# Side-chain replacements in a minibinder against a Treponema pectinovorum ATP-binding cassette protein

The target was an ATP-binding cassette domain-containing protein from Treponema pectinovorum, possibly represented by a single domain. Its site spanned helices, a strand and neighboring loops, where hydrophobic side chains lay among several positively charged ones.

Target sequence: MDIEIKNLKIEYSTKTLFKDFSITFPQNKISALIAPSGWGKTSLLNFIAQNFKNISYCFQDLRILEGNDVFTNLFIPLKNKFLKEESLAKIDFILKQFELFDKKNQKCRDLSGGEKQRVALARAIVFPSKILLLDEPFQNLDLQLKNKLMDFIKTEHKKENRTVILVTHDRTEAQYLADEIFEF

Starting binder, 70 residues: QSIQEELLDALSYMTDYQLSKIIGEGKERVAARGEDLSEDEETQAIARETLALFEEQYPEDAEEARRRRQ

Here is the predicted structure of the unmutated complex.
């Protein structure tokens, strides 16, 4: 099922982000949203997360348990979804792809900002959701690693029927990953 | 059982989205206190706020989690 938004209204005390906004994100595709700062991209993603089910969401800010290790951060949402052996295999696989396997048992507090970002992104991707929301997911990554992760995401998307909404300011990321680009 | 272990037990019944949302809100609550916390104190404070937020925002899920942990 497509993600259909009709006649969205979002107002704050001094500002209207959306008065009568409609958009449809096609199911099973990667859609990119490009818009200027302050347009409401994060507010739109938050609306989608609150009104649709079966969501994974990599927020723009870090949403990890910094007092726990990398493994634990990924394992928590998987623990009751799969057999333990399946969860371990999924975690090992994505940590290797994200160049974090050697840090599996390290506390997240001790990671670099880019490493923390990759933990948050890996956790959102490995969780078995039908809708994946990505809010500027490649910030703080060097170009070579970013390209590797984009290749991984594109390859995994071809295997899955996941609906992906990518918010990015980088047109190159959108052009590489997205099946459709929505620019405002 | 430590507050971190209690947190992990409770949080294992959440989706990625639920977990990410309440971690962010818990961090905001602790930061808003303006307190000068050590790393261990901050970790425990975030855990306590995150558990409270789980109970507040997902009360049916929290009740189910408590039943299954017994």
């Amino acid at each position: 099922m497509d993600i259909e938004i009709k006649n969205l209204k979002i107002e704050y005390s001094t500002k209207t982000l959306f008065k009568d906004f409609s958009i449809t994100f096609p199911q099973n595709k990667i859609s990119a949203l490009i818009a200027p700062s302050g347009w409401g991209k994060t507010s739109l993603l938050n609306f989608i997360a609150q009104n649709f089910k079966n969501i994974s969401y990599c927020f723009q800010d870090l949403r990890i348990l910094e007092g726990n290790d990398v493994f634990t951060n990924l394992f928590i949402p998987l623990k009751n979804k799969f057999l333990k052996e399946e969860s371990l295999a999924k975690i090992d696989f994505i940590l290797k792809q994200f160049e974090l396997f050697d840090k599996k048992n390290q506390k997240c507090r001790d990671l670099s900002g880019g490493e923390k970002q990759r933990v948050a992104l890996a956790r959102a991707i490995v969780f078995p959701s039908k809708i994946l929301l990505l809010d500027e997911p490649f910030q703080n990554l060097d170009l070579q690693l970013k390209n590797k992760l984009m290749d991984f995401i594109k390859t995994e998307h071809k295997k899955e029927n996941r609906t992906v909404i990518l918010v990015t300011h980088d047109r190159t990321e959108a052009q590489y990953l997205a099946d459709e680009i929505f620019e405002f | 059982q430590s507050i971190q272990e209690e947190l992990l037990d409770a949080l294992s019944y959440m989706t990625d989205y639920q977990l990410s949302k309440i971690i962010g809100e818990g961090k905001e609550r602790v930061a808003a206190r303006g307190e000068d916390l050590s790393e261990d104190e901050e970790t425990q404070a975030i855990a306590r706020e995150t558990l409270a937020l789980f109970e507040e925002q997902y009360p049916e899920d929290a009740e189910e989690a408590r039943r299954r942990r017994q």

In the starting design, binder helix 2 ran across the site, from target Tyr57 and Phe127, past Arg123, to the loop spanning Arg63 to Glu66. Helix 1 met target Lys79 and Asn80, and helix 3 met target Gly67 and Arg109. Each mutant was made from the running best and compared with it. All structures were modeled, so every effect on binding is a prediction and not a measurement.

## Helix 2 and the flanking helices

The model suggested that glutamine in place of Asp16, at the start of binder helix 2, left affinity higher than before. The aspartate had formed a salt bridge with target Arg123. Glutamine packed against that arginine instead, reached target Pro77, and kept both the hydrogen bond to the backbone of target Tyr57 and the contacts with target Ser56, Ala124 and Phe127. Binder Leu19 lost contact with target Arg123. A neutral amide may have been easier to shield from water than a carboxylate while serving the same backbone partner. Gln16 was carried forward.

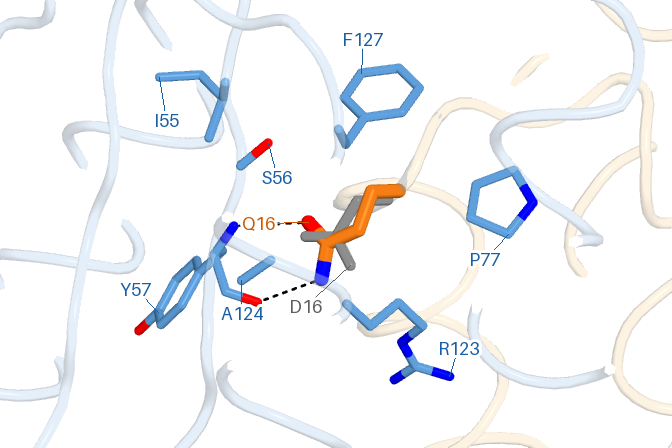
Glutamine (orange) in place of Asp16 (gray), with target residues in blue, including Tyr57, Pro77, Arg123 and Phe127. The close-ups each come from a single predicted structure, whose polar contacts are dashed; the text follows the consensus of the predictions, so the two can differ.

Carrying methionine in place of Gln4 and arginine in place of Ala52, the binder formed a predicted interaction stronger than that of the running best. Position 4, in helix 1, only grazed target Asn68 before and after, and position 52, in helix 3, had no stable target contact. Binder Leu8 gained packing against target Ile76, so the benefit may have been indirect. Neither replacement could be credited alone, and both were kept.

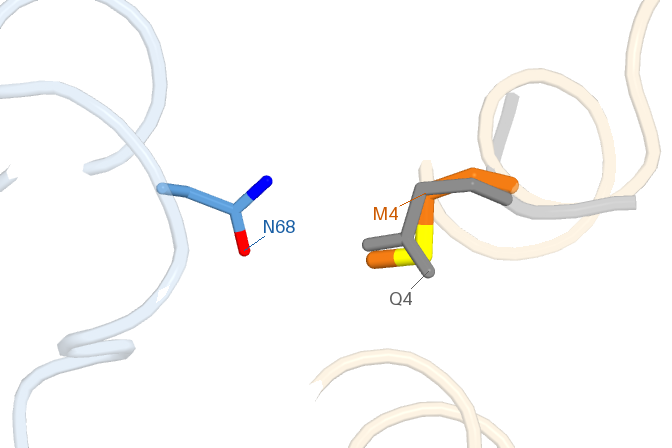
Methionine in place of Gln4, with target Asn68.

By the model's reckoning, the mutant with isoleucine in place of Lys27 was about as good a binder as the running best. This helix 2 lysine had hydrogen-bonded to the backbone of target Ile64 and paired with target Glu66, whereas isoleucine merely brushed Ile64. A salt bridge from binder Glu42 to target Arg109 also disappeared. These polar links apparently added little, perhaps because water competed for them. Lys27 was retained.

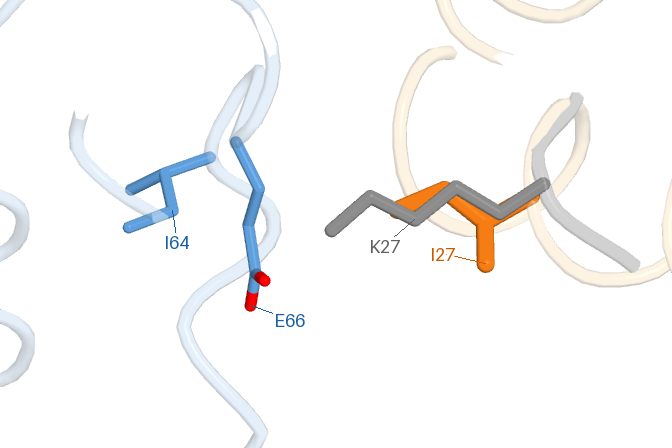
Isoleucine in place of Lys27, with target Ile64 and Glu66.

Relative to the running best, arginine in place of Glu55 gave a roughly equivalent predicted binder. Neither side chain engaged the target steadily from this helix 3 position, which probably explained the tolerance of a charge reversal. Binder Leu8 lost its contact with target Ile76 at no evident cost. The replacement was not kept.

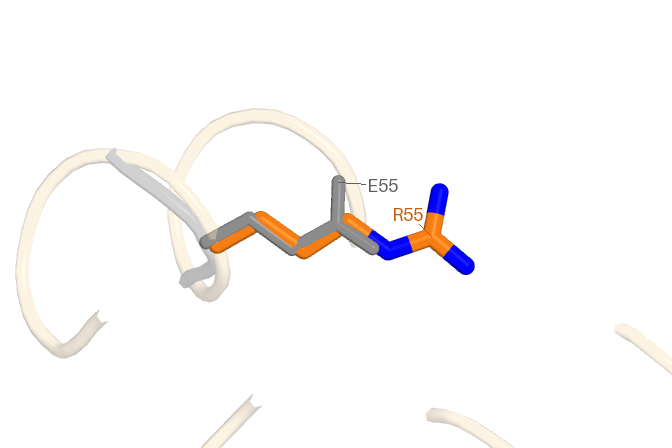
Arginine in place of Glu55, with no target residue near enough to be drawn.

The mutant with histidine in place of Gln16 and phenylalanine in place of Lys21 was predicted to be a far worse binder than the running best. Histidine preserved the glutamine's contacts, adding packing against target Tyr57 and a hydrogen bond to target Arg123. Further along helix 2, position 21 kept its backbone hydrogen bond to target Arg63 but no longer rested against target Phe59. Binder Ser20 gained contact with target Arg63, while binder Leu19 lost target Ile76. These shifts did not readily explain so large a decline. Both replacements were discarded.

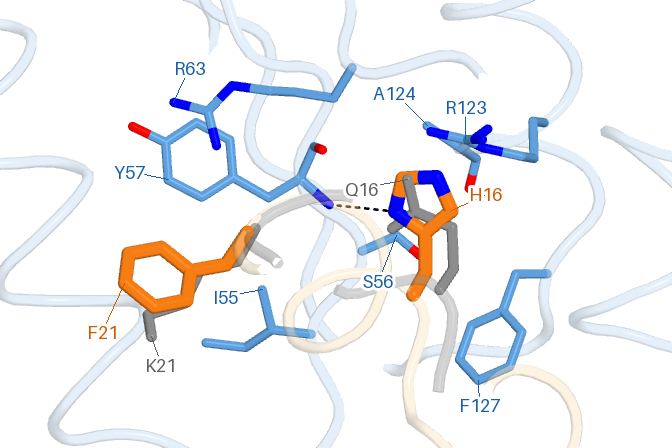
Histidine in place of Gln16 and phenylalanine in place of Lys21, with target Tyr57, Arg63, Arg123 and Phe127.

The model suggested that phenylalanine in place of Tyr13 left affinity about where it was. Either ring lay against target Asn80 from helix 1, so the hydroxyl appeared dispensable. Binder Ser20 gained packing with target Arg63, and binder Leu8 lost it with target Ile76. The running best was unchanged.

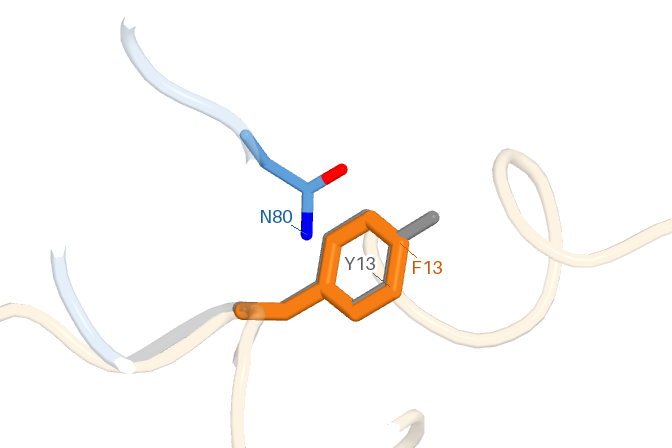
Phenylalanine in place of Tyr13, with target Asn80.

With aspartate in place of Glu6 and alanine in place of Ile22, the binder formed a stronger modeled interaction than the running best did. Neither position, in helices 1 and 2 respectively, had a lasting target contact before or after. Packing was lost between binder Leu8 and target Ile76 and between binder Lys21 and target Phe59, so the contacts did not explain the gain. Both replacements joined the running best.

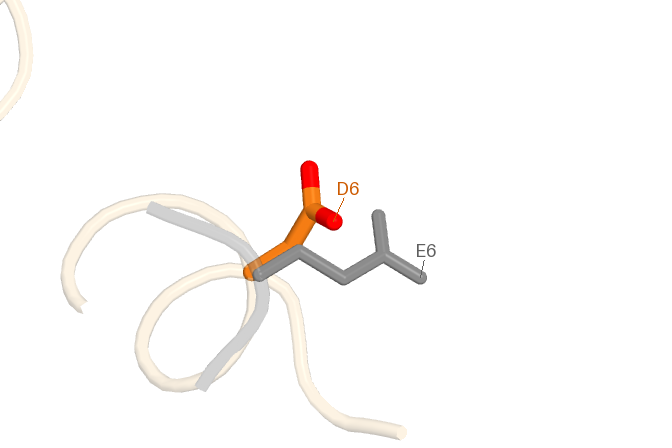
Aspartate in place of Glu6, with no target residue close enough to appear.

## Contacts around target Arg123, Lys79 and Glu66

By the model's reckoning, the mutant with lysine in place of Gln16 was a far weaker binder than the running best. Glutamine had fitted beside target Arg123 and bonded to the backbone of target Tyr57, but the lysine mutant could not be placed reliably. A long, positive side chain next to the arginine was plausibly repelled. Gln16 stayed.

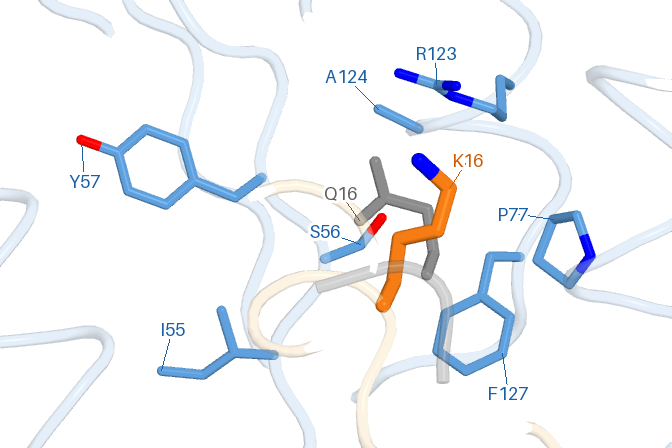
Lysine in place of Gln16, with target Tyr57, Arg123 and Phe127.

Relative to the running best, alanine in place of Met4 and leucine in place of Asp9 made a poorer predicted binder. In helix 1, the salt bridge from Asp9 to target Lys79 gave way to a glancing contact, and both position 4 and Leu8 lost touch with target Asn68. Binder Thr43 gained a hydrogen bond to target Arg109. Losing the charge pair was a plausible cause, although the replacements were not separated. Neither was kept.

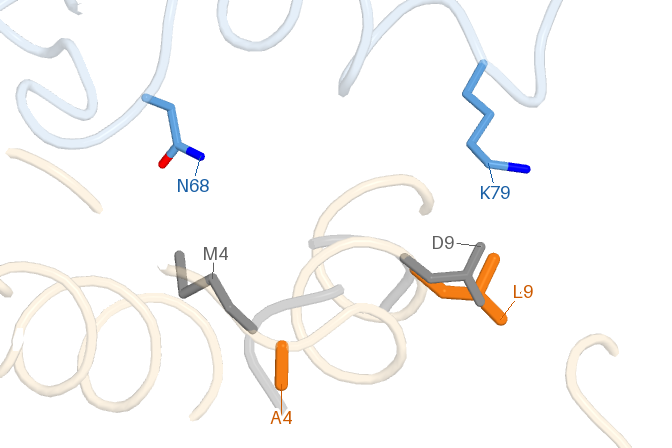
Leucine in place of Asp9 and alanine in place of Met4, with target Asn68 and Lys79.

Carrying aspartate in place of Gln16 and isoleucine in place of Lys27, the binder formed a computed interaction weaker than that of the running best. Asp16 restored the salt bridge to target Arg123, and binder Leu19 again packed against that arginine, while Ile27 gave up the bonds to target Ile64 and Glu66. Since Ile27 alone had been neutral and glutamine had already outperformed aspartate, position 16 was the likelier cause. The mutant was set aside.

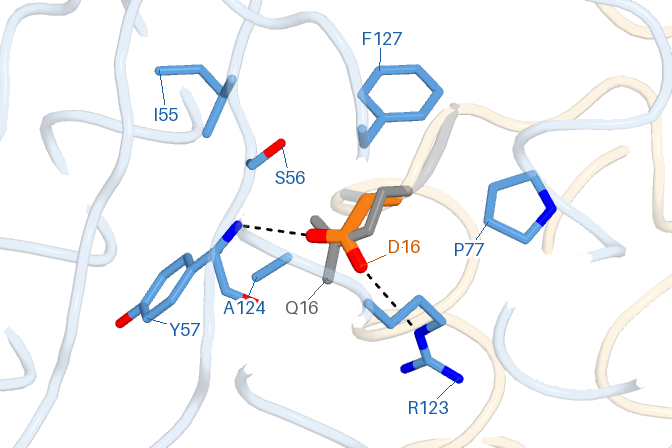
Aspartate in place of Gln16, with target Ser56, Tyr57, Arg123 and Phe127.

The mutant with tyrosine in place of Leu19 and aspartate in place of Ser20 was predicted to bind far worse than the running best. In helix 2, Leu19 had lain against target Ile76 and Pro77, while Ser20 had contacted target Phe59 and Arg63 and hydrogen-bonded to target Arg123. The mutant yielded no dependable bound arrangement. Tyrosine may have crowded the hydrophobic patch, or the new charge may have been hard to bury. Both were dropped.

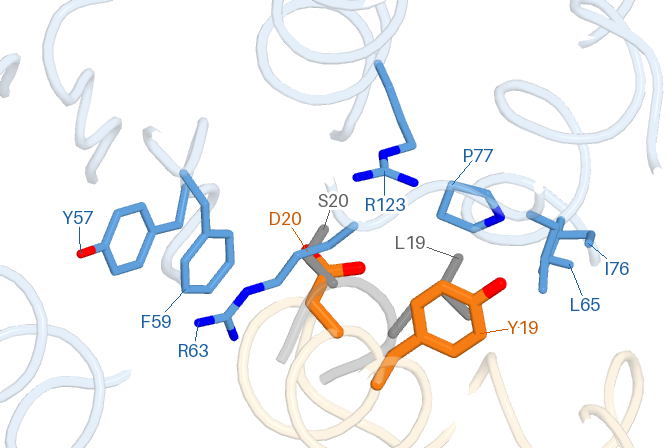
Aspartate in place of Ser20 and tyrosine in place of Leu19, with target Phe59, Arg63, Ile76, Pro77 and Arg123.

The model suggested that glutamate in place of Lys21 and phenylalanine in place of Lys27 left affinity far lower than before. Lys21 had lightly touched target Phe59 and Arg63, and Lys27 had bonded to target Ile64 and Glu66. The mutant's placement was too uncertain to assign contacts. Removing two positive charges and adding a negative one might have disturbed helix 2 or its docking, but the cause remained unresolved. Both lysines stayed.

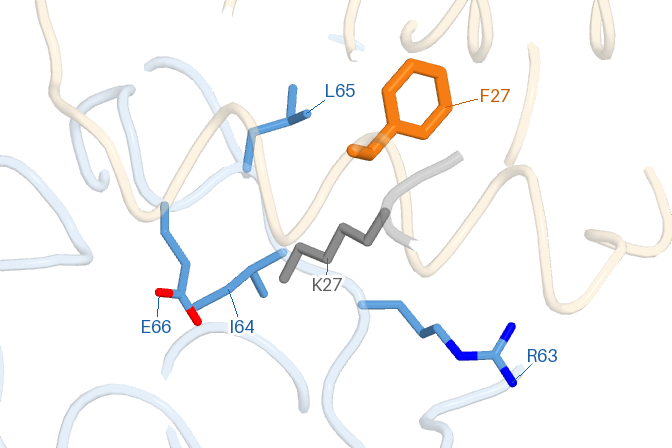
Phenylalanine in place of Lys27, laid onto the earlier design's pose, with target Arg63, Ile64, Leu65 and Glu66.

Carrying phenylalanine in place of Tyr17 and tyrosine in place of Lys27, the binder formed a predicted interaction that roughly matched that of the running best. Phe17 kept the packing against target Ala49, Ile55, Tyr57 and Phe59, suggesting that this largely hydrophobic patch did not need the hydroxyl. Tyr27 lost the salt bridge but hydrogen-bonded to the backbones of target Ile64 and Glu66, so an aromatic ring could evidently fit there. Neither replacement was adopted.

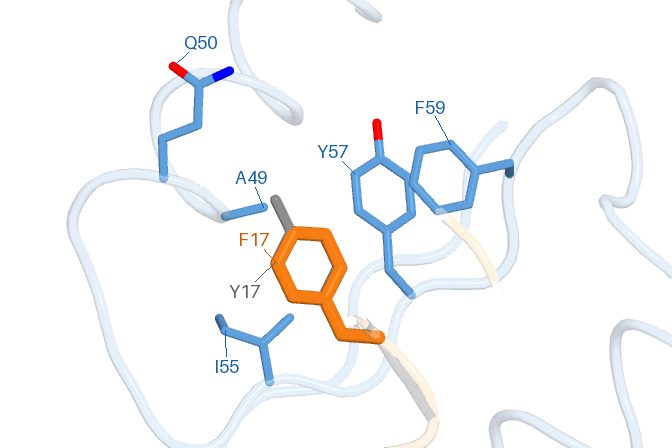
Phenylalanine in place of Tyr17, with target Ala49, Ile55, Tyr57 and Phe59.

By the model's reckoning, the mutant with valine in place of Thr15 and aspartate in place of Gly24 was far weaker than the running best. Thr15, in the loop before helix 2, had packed against target Phe127, and Gly24, within that helix, had just reached target Arg63. No trustworthy complex emerged. Valine may have removed a helix-capping hydroxyl, or aspartate may have lacked room where glycine had fitted. Neither was carried forward.

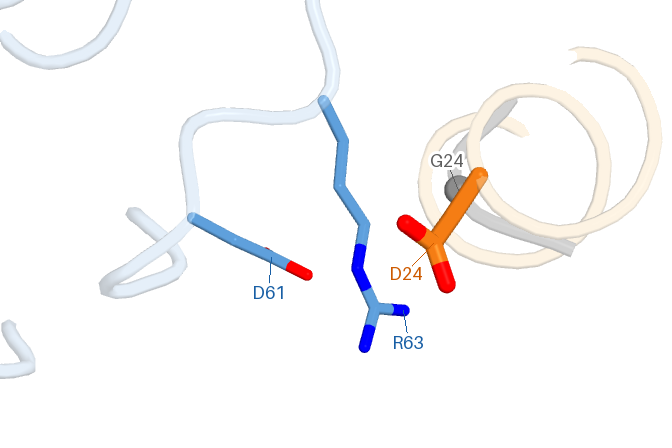
Aspartate in place of Gly24, with target Asp61 and Arg63.

## The target Asn68 edge and the center of the site

Relative to the running best, phenylalanine in place of Tyr13 and arginine in place of Thr43 gave an approximately equivalent binder in the model. Phe13 again preserved the contact with target Asn80. From helix 3, the longer arginine reached target Asn68 as well as Gly67, but this peripheral packing brought no apparent benefit. The running best stood.

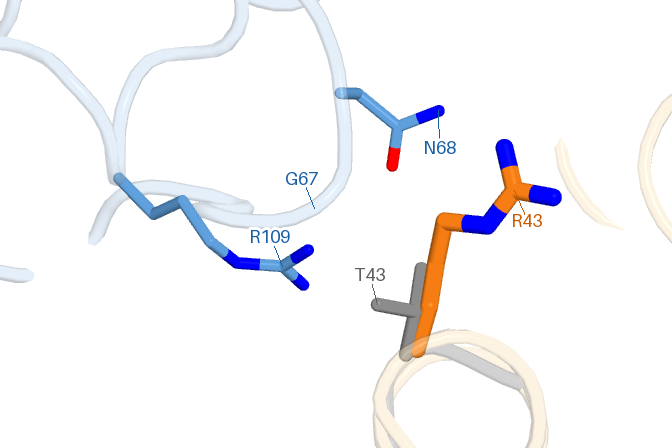
Arginine in place of Thr43, with target Gly67, Asn68 and Arg109.

The mutant with histidine in place of Leu8 and aspartate in place of Glu39 was predicted to be about as good a binder as the running best. Leu8 had packed against target Asn68, whereas histidine hydrogen-bonded to it and contacted target Thr72 and Ile76. In helix 3, the shorter acid maintained both packing and a salt bridge with target Arg109. Both positions seemed to allow some latitude, and neither replacement was kept.

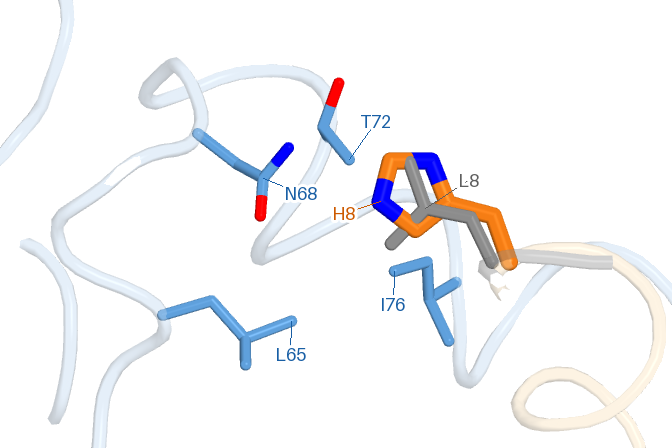
Histidine in place of Leu8, with target Asn68, Thr72 and Ile76.

The model suggested that leucine in place of Gln16 and aspartate in place of Ser20 left affinity lower than before. Leucine packed among target Pro77, Arg123, Ala124 and Phe127, but lost target Ser56 and the hydrogen bond to target Tyr57. Asp20 exchanged serine's hydrogen bond to target Arg123 for a salt bridge and added a backbone hydrogen bond to target Arg63. Binder Thr15, Tyr17 and Leu19 lost contact with target Phe127, Ile55 and Ile76, respectively. The new charge pair apparently failed to offset the lost bond and looser packing, though neither replacement was isolated. Both were rejected.

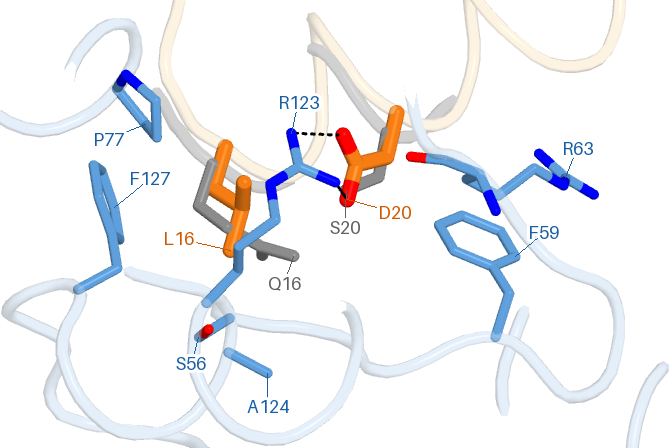
Leucine in place of Gln16 and aspartate in place of Ser20, with target Phe59, Arg63, Pro77, Arg123 and Phe127.

With isoleucine in place of Met4, the binder formed a modeled interaction about equal to that of the running best. Either side chain only skimmed target Asn68, and binder Leu8 regained contact with target Ile76 without evident benefit. Met4 was retained.

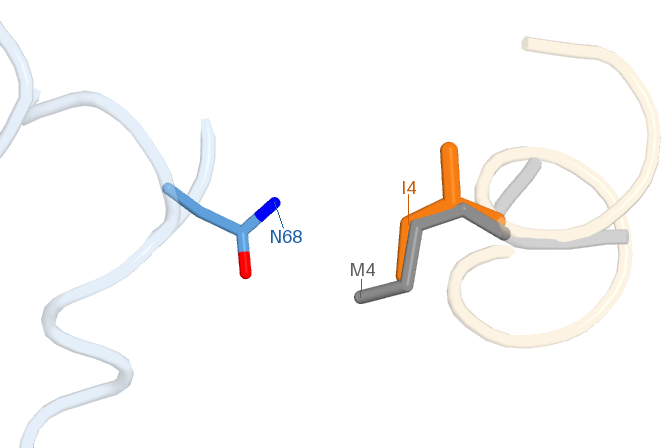
Isoleucine in place of Met4, with target Asn68.

## The interface as a whole

The best design overall carried methionine in place of Gln4, aspartate in place of Glu6, glutamine in place of Asp16, alanine in place of Ile22 and arginine in place of Ala52. It was predicted to bind far better than the starting design, and its interface was modeled with confidence.

Final sequence: QSIMEDLLDALSYMTQYQLSKAIGEGKERVAARGEDLSEDEETQAIARETLRLFEEQYPEDAEEARRRRQ

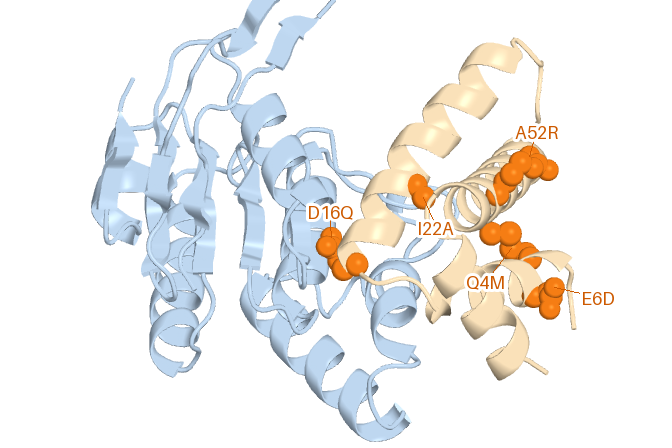
The whole final complex, with the target in pale blue, the binder in pale orange and the side chains that differ from the start as orange spheres.

The predictions favored an interface carried by binder helix 2. The clearest preference was for glutamine at position 16, a neutral side chain able to bond to the backbone of target Tyr57 while packing beside target Arg123. Around it, the favored design had an aromatic ring at 17 for the patch around target Phe59, leucine at 19 against target Ile76 and Pro77, and a small hydroxyl side chain at 20 for target Arg123. Binder Ile23, never varied, covered target Arg63 to Leu65.

On the flanks, the favored design placed acids at binder positions 9 and 39 opposite target Lys79 and Arg109, with Ser12 and an aromatic residue at 13 against target Asn80. Binder positions 8, 27, 43 and 55 accepted quite different side chains, and some gains came from paired replacements with little or no target contact.

The predictions argued against lysine or aspartate at binder position 16. Less certainly, because they were tested only in pairs, they disfavored histidine or leucine at 16, tyrosine at 19, aspartate at 20 or 24, alanine at 4, and the loss of Asp9, Thr15 or Lys21. Although the site was rich in positive charge, an added salt bridge was no assurance of better predicted binding.